Scientist: What is the target, and where is the site?

Colleague: It is a DegV family EDD domain protein from Eubacteriales, possibly just one domain of it. The site spans helices and nearby loops and strands.

Scientist: The target's sequence is MKYGIVVDSGCDLIRLREDVTDKIDFTRSPLKLDIGEKEFIDSFDLDIEEFMKEMYSYKGKTGSATPSPDEWLRAYEKSENVFAITITGTLSASYSSAVIGMELFKERYPERNIYVIDSKSTGPEMSLIVRKLTEYMKEDMDFEDICKNIDDYCKHTNLLFILESLDNLVKNGRISRLKASMAGILGIKILGIASEEGTIDLLHKCRGKMAVYDKAIAEMLERNYHGGRVVIAHCFAKEVANYVESKIRDKYPDCDVEIMKTSGLCSYYAEKGGLLIGFES

The starting minibinder, 89 residues long, is MSKEERKKEKRERLEIELAAFEIYLRKGDLGYSPEEIKEKVKKAKELFEKEKYQEMFDFVSEALSKITDPKLKESSLSFKKRLKKVVKE

Computed backbone of the complex, before any changes:
């Protein structure tokens, strides 16, 4: 293919829009999700419902494993002009593996082009980056111009998330147990944000069913949301995803809002009831 | 897939893993001189050429066990898991 977009399991998208699928290869280098001795490959076809059932029924050790550099390389080899987007390199080794895969690719295919993007984020923010890349590629933009434009674009993307549980984030060292100890009260939902450094910042604790979502919209507005694209990913929480969309459209009726399900990795960390909101500012 | 095709595919995968090994040694900040890195790569290549794949895995795994950078160490564990799987096939 002339263009390739390669993501890890941090990205919730499982396909591109049909108007670009003949021009752009879209591939996932999946993380592996471990539930005790069972390994689940977080490919585009993972049964998320079945994975979540296994996760909740098991009380022992769980975790994730990054793609290997050769798995990244295999995905890169499909295309002449490659863009890889990873979950935050601050919290995951996926970026390091993707960079090693890039060095292998450059050695084997010195005439091809590759750019590896540490999103410093996950989920919907990665989906925003993928969607923007497809727009540049649809216009046949030069590789170097795409690199410059996507770097500028990423300065204006944001990720908020609402979680009912921090258990797997703590269990896997993605936030400290001390930070998380403030969250373990029944009926409390947590509003957080992806920091500029690619870590997790907790912003608000909210009691009740809906207050946290109203705070999320207020936080979007404080961070200069003014009608740009929004991507919402949910972990078995479609009702609240639709609520957030409706509140955004109340203020910006013509905004582009896309709702999707979380990937296996994002479902593992967000857990049931989790909602992630990626937006342009 | 024929037995010959599986053997050829295994060798091709292992060759890529060997190239990744050299990159891990350079990035690992292990205190090795450039000469020491060359010698480790040479030894791994000799074991590969002699089709001593388990010995090659054991050597590679030991050489990378000293990586201390947290993200590179985690990446190297994923790499070793993959390499072990390919060797056993």
């Amino acid at each position: 293919m002339k263009y390739g977009i390669v993501v890890d399991s941090g990205c919730d998208l499982i396909r591109l829009r049909e108007d670009v699928t003949d021009k752009i290869d879209f591939t996932r280098s999946p993380l592996k999700l471990d539930i005790g001795e069972k390994e689940f490959i977080d490919s585009f076809d993972l049964d998320i419902e079945e994975f979540m059932k296994e996760m909740y029924s098991y009380k022992g050790k769980t975790g994730s494993a990054t793609p290997s550099p050769d798995e990244w390389l295999r995905a890169y080899e499909k295309s002449e002009n490659v863009f890889a987007i990873t979950i935050t390199g601050t919290l995951s080794a996926s970026y390091s593996s993707a960079v090693i895969g890039m060095e292998l690719f450059k050695e084997r295919y010195p005439e091809r082009n590759i750019y590896v993007i540490d999103s410093k984020s996950t989920g919907p923010e990665m989906s925003l980056i993928v969607r923007k890349l497809t727009e540049y590629m649809k216009e046949d933009m030069d590789f170097e111009d795409i690199c410059k434009n996507i770097d500028d674009y990423c300065k204006h993307t944001n990720l908020l998330f609402i979680l009912e549980s921090l258990d797997n984030l703590v269990k896997n060292g993605r936030i400290s147990r001390l930070k998380a100890s403030m969250a373990g009260i029944l009926g409390i939902k947590i509003l957080g944000i992806a920091s500029e450094e690619g870590t997790i910042d907790l912003l608000h604790k909210c009691r009740g069913k809906m207050a946290v979502y109203d705070k999320a919209i207020a936080e979007m507005l404080e961070r200069n949301y003014h009608g740009g694209r929004v991507v919402i990913a949910h972990c078995f929480a479609k009702e609240v995803a639709n609520y957030v969309e409706s509140k955004i459209r109340d203020k910006y009726p013509d905004c582009d809002v896309e709702i999707m399900k979380t990937s296996g990795l994002c479902s593992y960390y967000a857990e049931k009831g989790g909602l992630l909101i990626g937006f342009e500012s | 897939m024929s037995k010959e095709e599986r053997k050829k595919e295994k060798r091709e995968r292992l060759e890529i893993e060997l190239a990744a090994f050299e990159i891990y040694l350079r990035k690992g900040d292990l205190g090795y001189s450039p000469e020491e890195i060359k010698e480790k790569v040479k030894k791994a290549k000799e074991l590969f050429e002699k089709e001593k794949y388990q010995e090659m895995f054991d050597f590679v795994s030991e050489a990378l066990s000293k990586i201390t950078d947290p993200k590179l160490k985690e990446s190297s564990l994923s790499f070793k898991k993959r390499l072990k799987k390919v060797v056993k096939e």

How should I read the results?

Colleague: Every structure and binding change here is a model's prediction, not an observation. Each variant is compared with the working design, the best so far.

Scientist: What does R82F do, in binder helix 4?

Colleague: It is computed to be strongly favorable and enters the working design. Arg82 lies against the target's Ser68 and pairs with Asp70, whereas Phe82 has no stable contact. Packing elsewhere rearranges, but the contacts don't explain the gain.

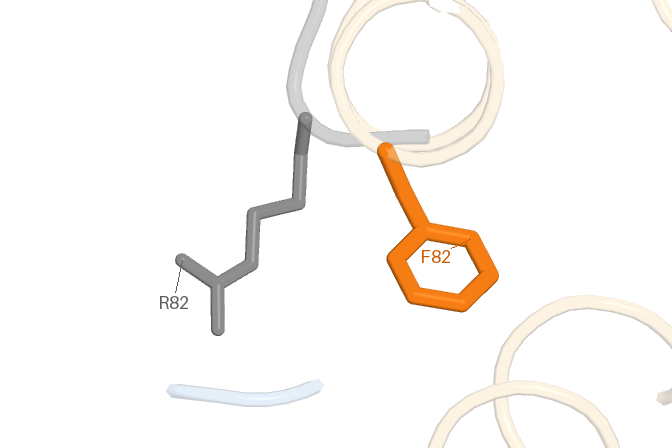
R82F, with the old binder laid onto the new pose, the old side chain gray, the new orange, and no target residue (otherwise blue) close enough to draw. The close-ups each come from a single predicted structure, whose polar contacts are dashed; some don't hold up in repeat predictions, and the text doesn't count them.

Scientist: And Y24D, in helix 1?

Colleague: That is computed to be strongly unfavorable, with no reliable binding arrangement. Tyr24 rests on the target's Pro69 and Ile100, a nonpolar patch that probably suits a small, charged side chain poorly.

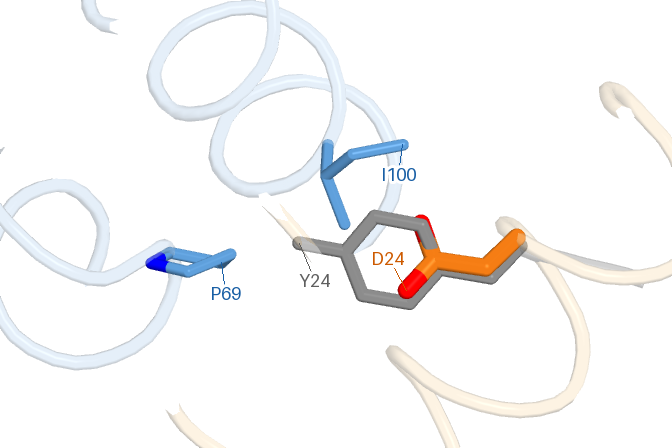
Y24D laid onto the earlier pose, with target Pro69 and Ile100.

Scientist: What about R13K, R26Q, K27E and K81E together?

Colleague: The set is computed to be very unfavorable, and the binder cannot be placed confidently. Its Arg26 and Lys27 both pair with the target's Glu103. Removing one positive charge and reversing the other may hurt, though no mutation is isolated.

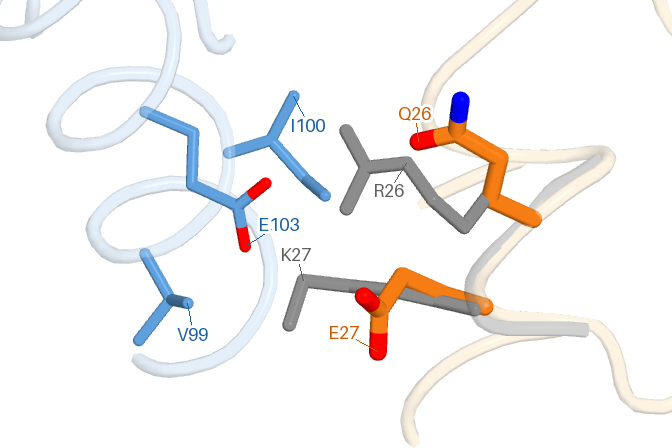
K27E and R26Q laid onto the earlier pose, with target Val99, Ile100 and Glu103.

Scientist: How does E74L fare, in helix 4?

Colleague: It is computed to be unfavorable by a wide margin. The binder's Glu74 packs against the target's Ala93, which leucine only grazes, and binder Lys71 loses target Leu91, Ser92 and Ala93. Perhaps a branched, nonpolar side chain fits badly beside that loop.

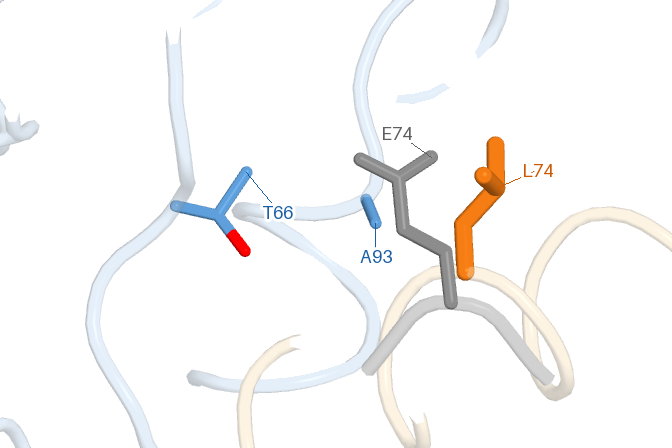
E74L with target Thr66 and Ala93.

Scientist: And Y24N?

Colleague: It is computed to be unfavorable. Asparagine gives up the ring's contacts with target Pro69 and Ile100, the binder shifts, and its Ile23 leaves target Glu103 and Leu104. Asparagine is uncharged, so lost nonpolar packing seems to matter in itself.

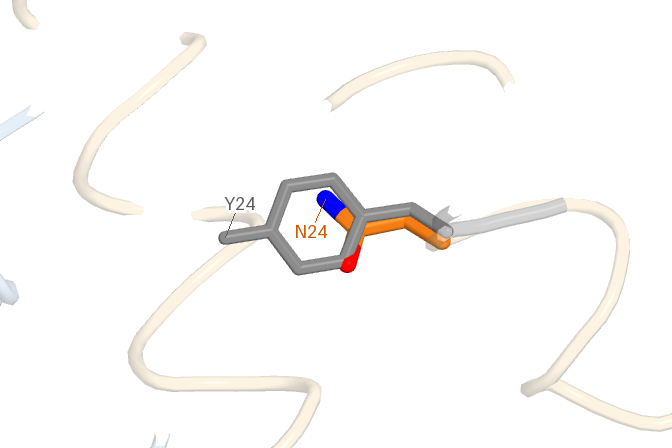
Y24N, with the old binder laid onto the new pose and no target residue close enough to draw.

Scientist: What of R13A, E17G, R26K and S75A?

Colleague: Together they are computed to be strongly unfavorable, leaving no trustworthy pose. Alanine cannot make binder Ser75's hydrogen bond to target Ser97, and glycine may loosen helix 1, but the blame can't be divided.

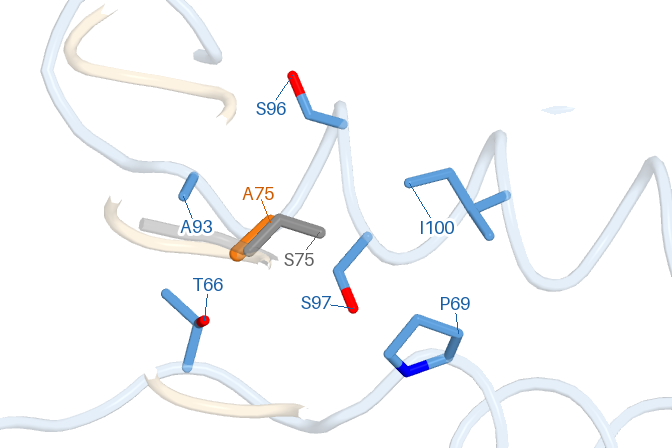
S75A with target Thr66, Pro69, Ala93, Ser96, Ser97 and Ile100.

Scientist: What does E74I do?

Colleague: This mutation is computed to be highly unfavorable. Isoleucine keeps the contact with target Ala93, while binder Ser75 loses its packing on target Ser96 and Ser97. As with leucine, awkward nonpolar bulk is a plausible cause.

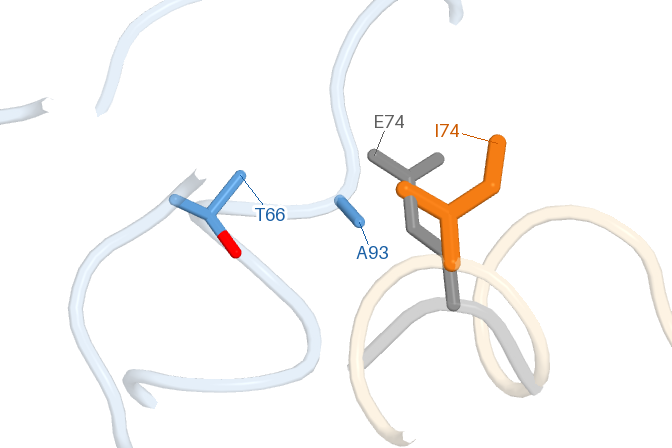
E74I with target Thr66 and Ala93.

Scientist: And R13N, R26K, K71F and E74D?

Colleague: That variant is computed to be unfavorable. Binder Asn13 replaces a like-charge encounter with target Arg74 by a hydrogen bond, Phe71 adds packing on target Thr90, and Asp74 still touches Ala93. However, binder Lys26 lacks arginine's salt bridge to target Glu103. Added contacts need not mean a predicted gain.

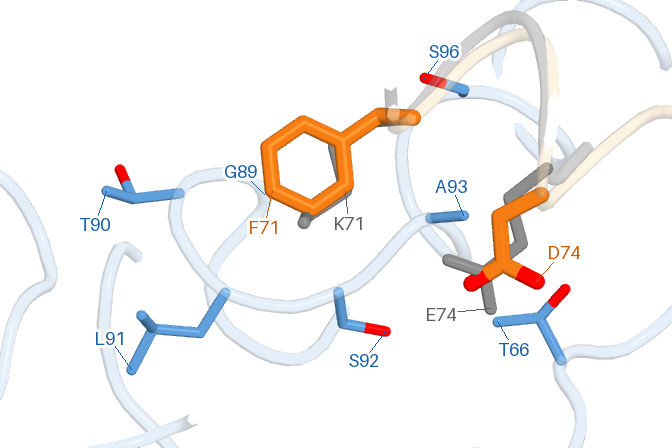
K71F and E74D with target Thr66, Gly89, Thr90, Leu91, Ser92, Ala93 and Ser96.

Scientist: What about E17N, in helix 1?

Colleague: E17N is computed to be strongly favorable and joins R82F in the working design. Binder Glu17 hardly touches the target's Asp70, whereas asparagine hydrogen-bonds to it. Replacing an acid near an acid with a neutral donor probably helps. Binder Glu74 and Lys81 also gain salt bridges to target Arg174 and Asp34, respectively.

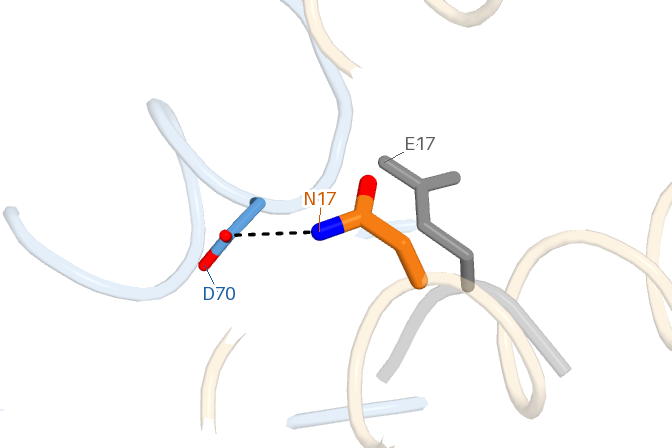
E17N with target Asp70.

Scientist: How do I23R, K27A, L72F and F79L fare?

Colleague: The combination is computed to be very unfavorable. Binder Arg23 pairs with target Glu103 but gives up isoleucine's packing on Leu104, and Ala27 loses lysine's contacts with Ile100 and Glu103. Neither Phe72 nor Leu79 holds a contact. The binder shifts, taking Tyr24 off its patch, which may explain much of the loss.

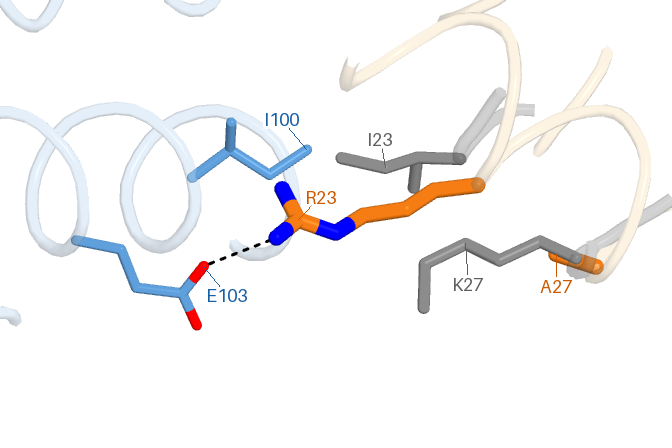
I23R and K27A, with the old binder laid onto the new pose, beside target Ile100 and Glu103.

Scientist: And K7E, F48K, K81R and E89M?

Colleague: These are computed to be favorable, and all four enter the working design. Binder Arg81 keeps lysine's salt bridges to target Asp34 and Glu39 and adds packing on Ala65. The other three make no lasting target contact before or after, so arginine is a plausible contributor, though untested alone.

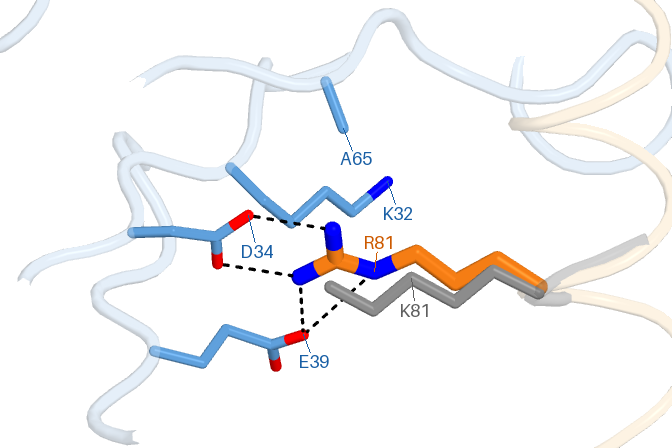
K81R with target Lys32, Asp34, Glu39 and Ala65.

Scientist: What about A20V, R26F, K27E and R81L?

Colleague: They are computed to be strongly unfavorable, with no dependable pose. Binder Ala20 sits against target Leu104, where valine might crowd. Glu27 would face the target's acidic Glu103, and Leu81 cannot pair with Asp34 or Glu39. Any of these could contribute.

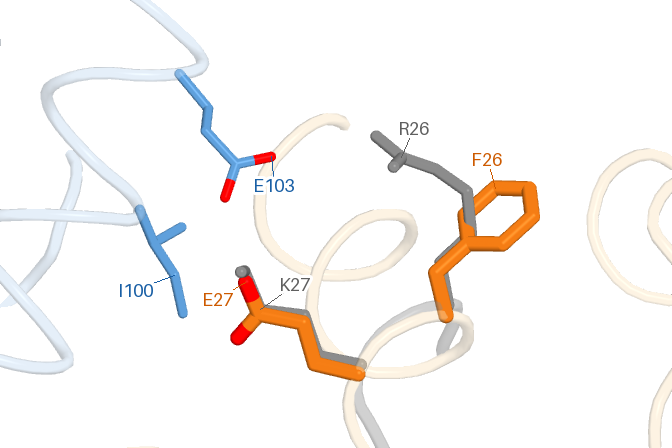
K27E and R26F laid onto the earlier pose, with target Ile100 and Glu103.

Scientist: And E74A?

Colleague: It is computed to be about neutral and is not kept. Alanine drops the salt bridge to target Arg174 and only brushes Ala93. That bridge therefore looks dispensable, and leucine and isoleucine more likely suffer from their shape than from the missing charge.

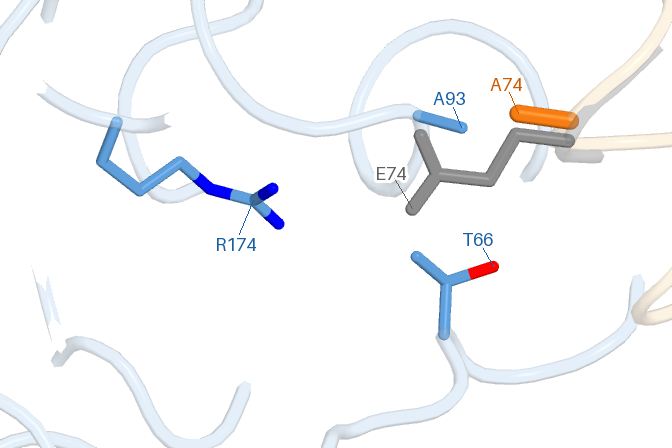
E74A with target Thr66, Ala93 and Arg174.

Scientist: What do E9Y, I16V, Y24F and S78A do?

Colleague: Their net effect is computed to be neutral, so the working design stands. Binder Tyr9 trades a salt bridge with target Arg74 for a hydrogen bond and packing. Val16 keeps target Asp70 and Leu73 but loses Arg108, and Ala78 loses the hydrogen bonds to target Thr66. Phe24 still covers target Pro69 and Ile100, suggesting the ring matters more than the hydroxyl, though effects could cancel.

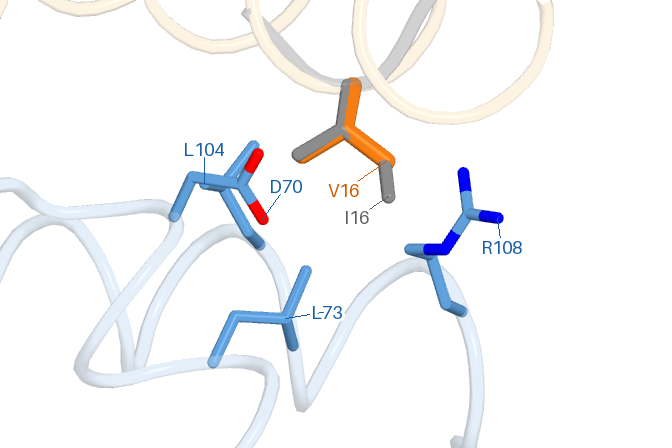
I16V with target Asp70, Leu73, Leu104 and Arg108.

Scientist: Which design is best overall?

Colleague: The one with R82F, E17N, K7E, F48K, K81R and E89M, predicted to be far better than the start, with a confidently modelled interface. Its Phe82 now packs against target Ser68, Asp70 and Glu71.

Its sequence is MSKEEREKEKRERLEINLAAFEIYLRKGDLGYSPEEIKEKVKKAKELKEKEKYQEMFDFVSEALSKITDPKLKESSLSFKRFLKKVVKM

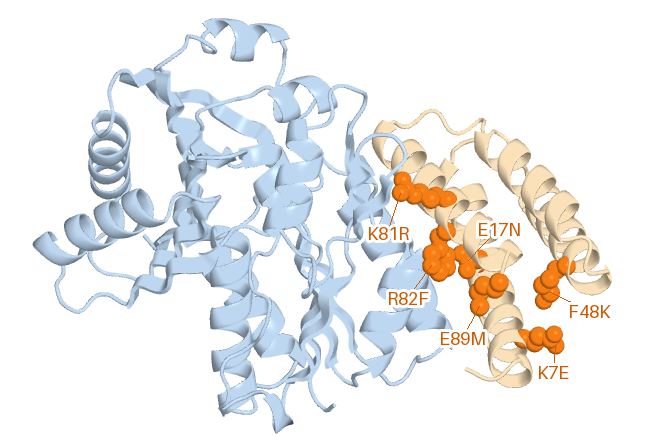
The final complex, target pale blue and binder pale orange, with side chains that differ from the start as orange spheres.

Scientist: So what does this target want from a binder?

Colleague: In binder helix 1, the predictions favor an aromatic ring at 24 over target Pro69 and Ile100, and asparagine at 17 facing Asp70. In helix 4, they favor phenylalanine over arginine at 82.

On evidence from combined mutations only, they also favor nonpolar packing at binder position 23, a positive charge at 27 toward target Glu103, and another at 81 toward Asp34 and Glu39. Binder position 74 accepts glutamate or alanine. The predictions argue against leucine or isoleucine there, small polar residues at 24, and acids facing the target's acids.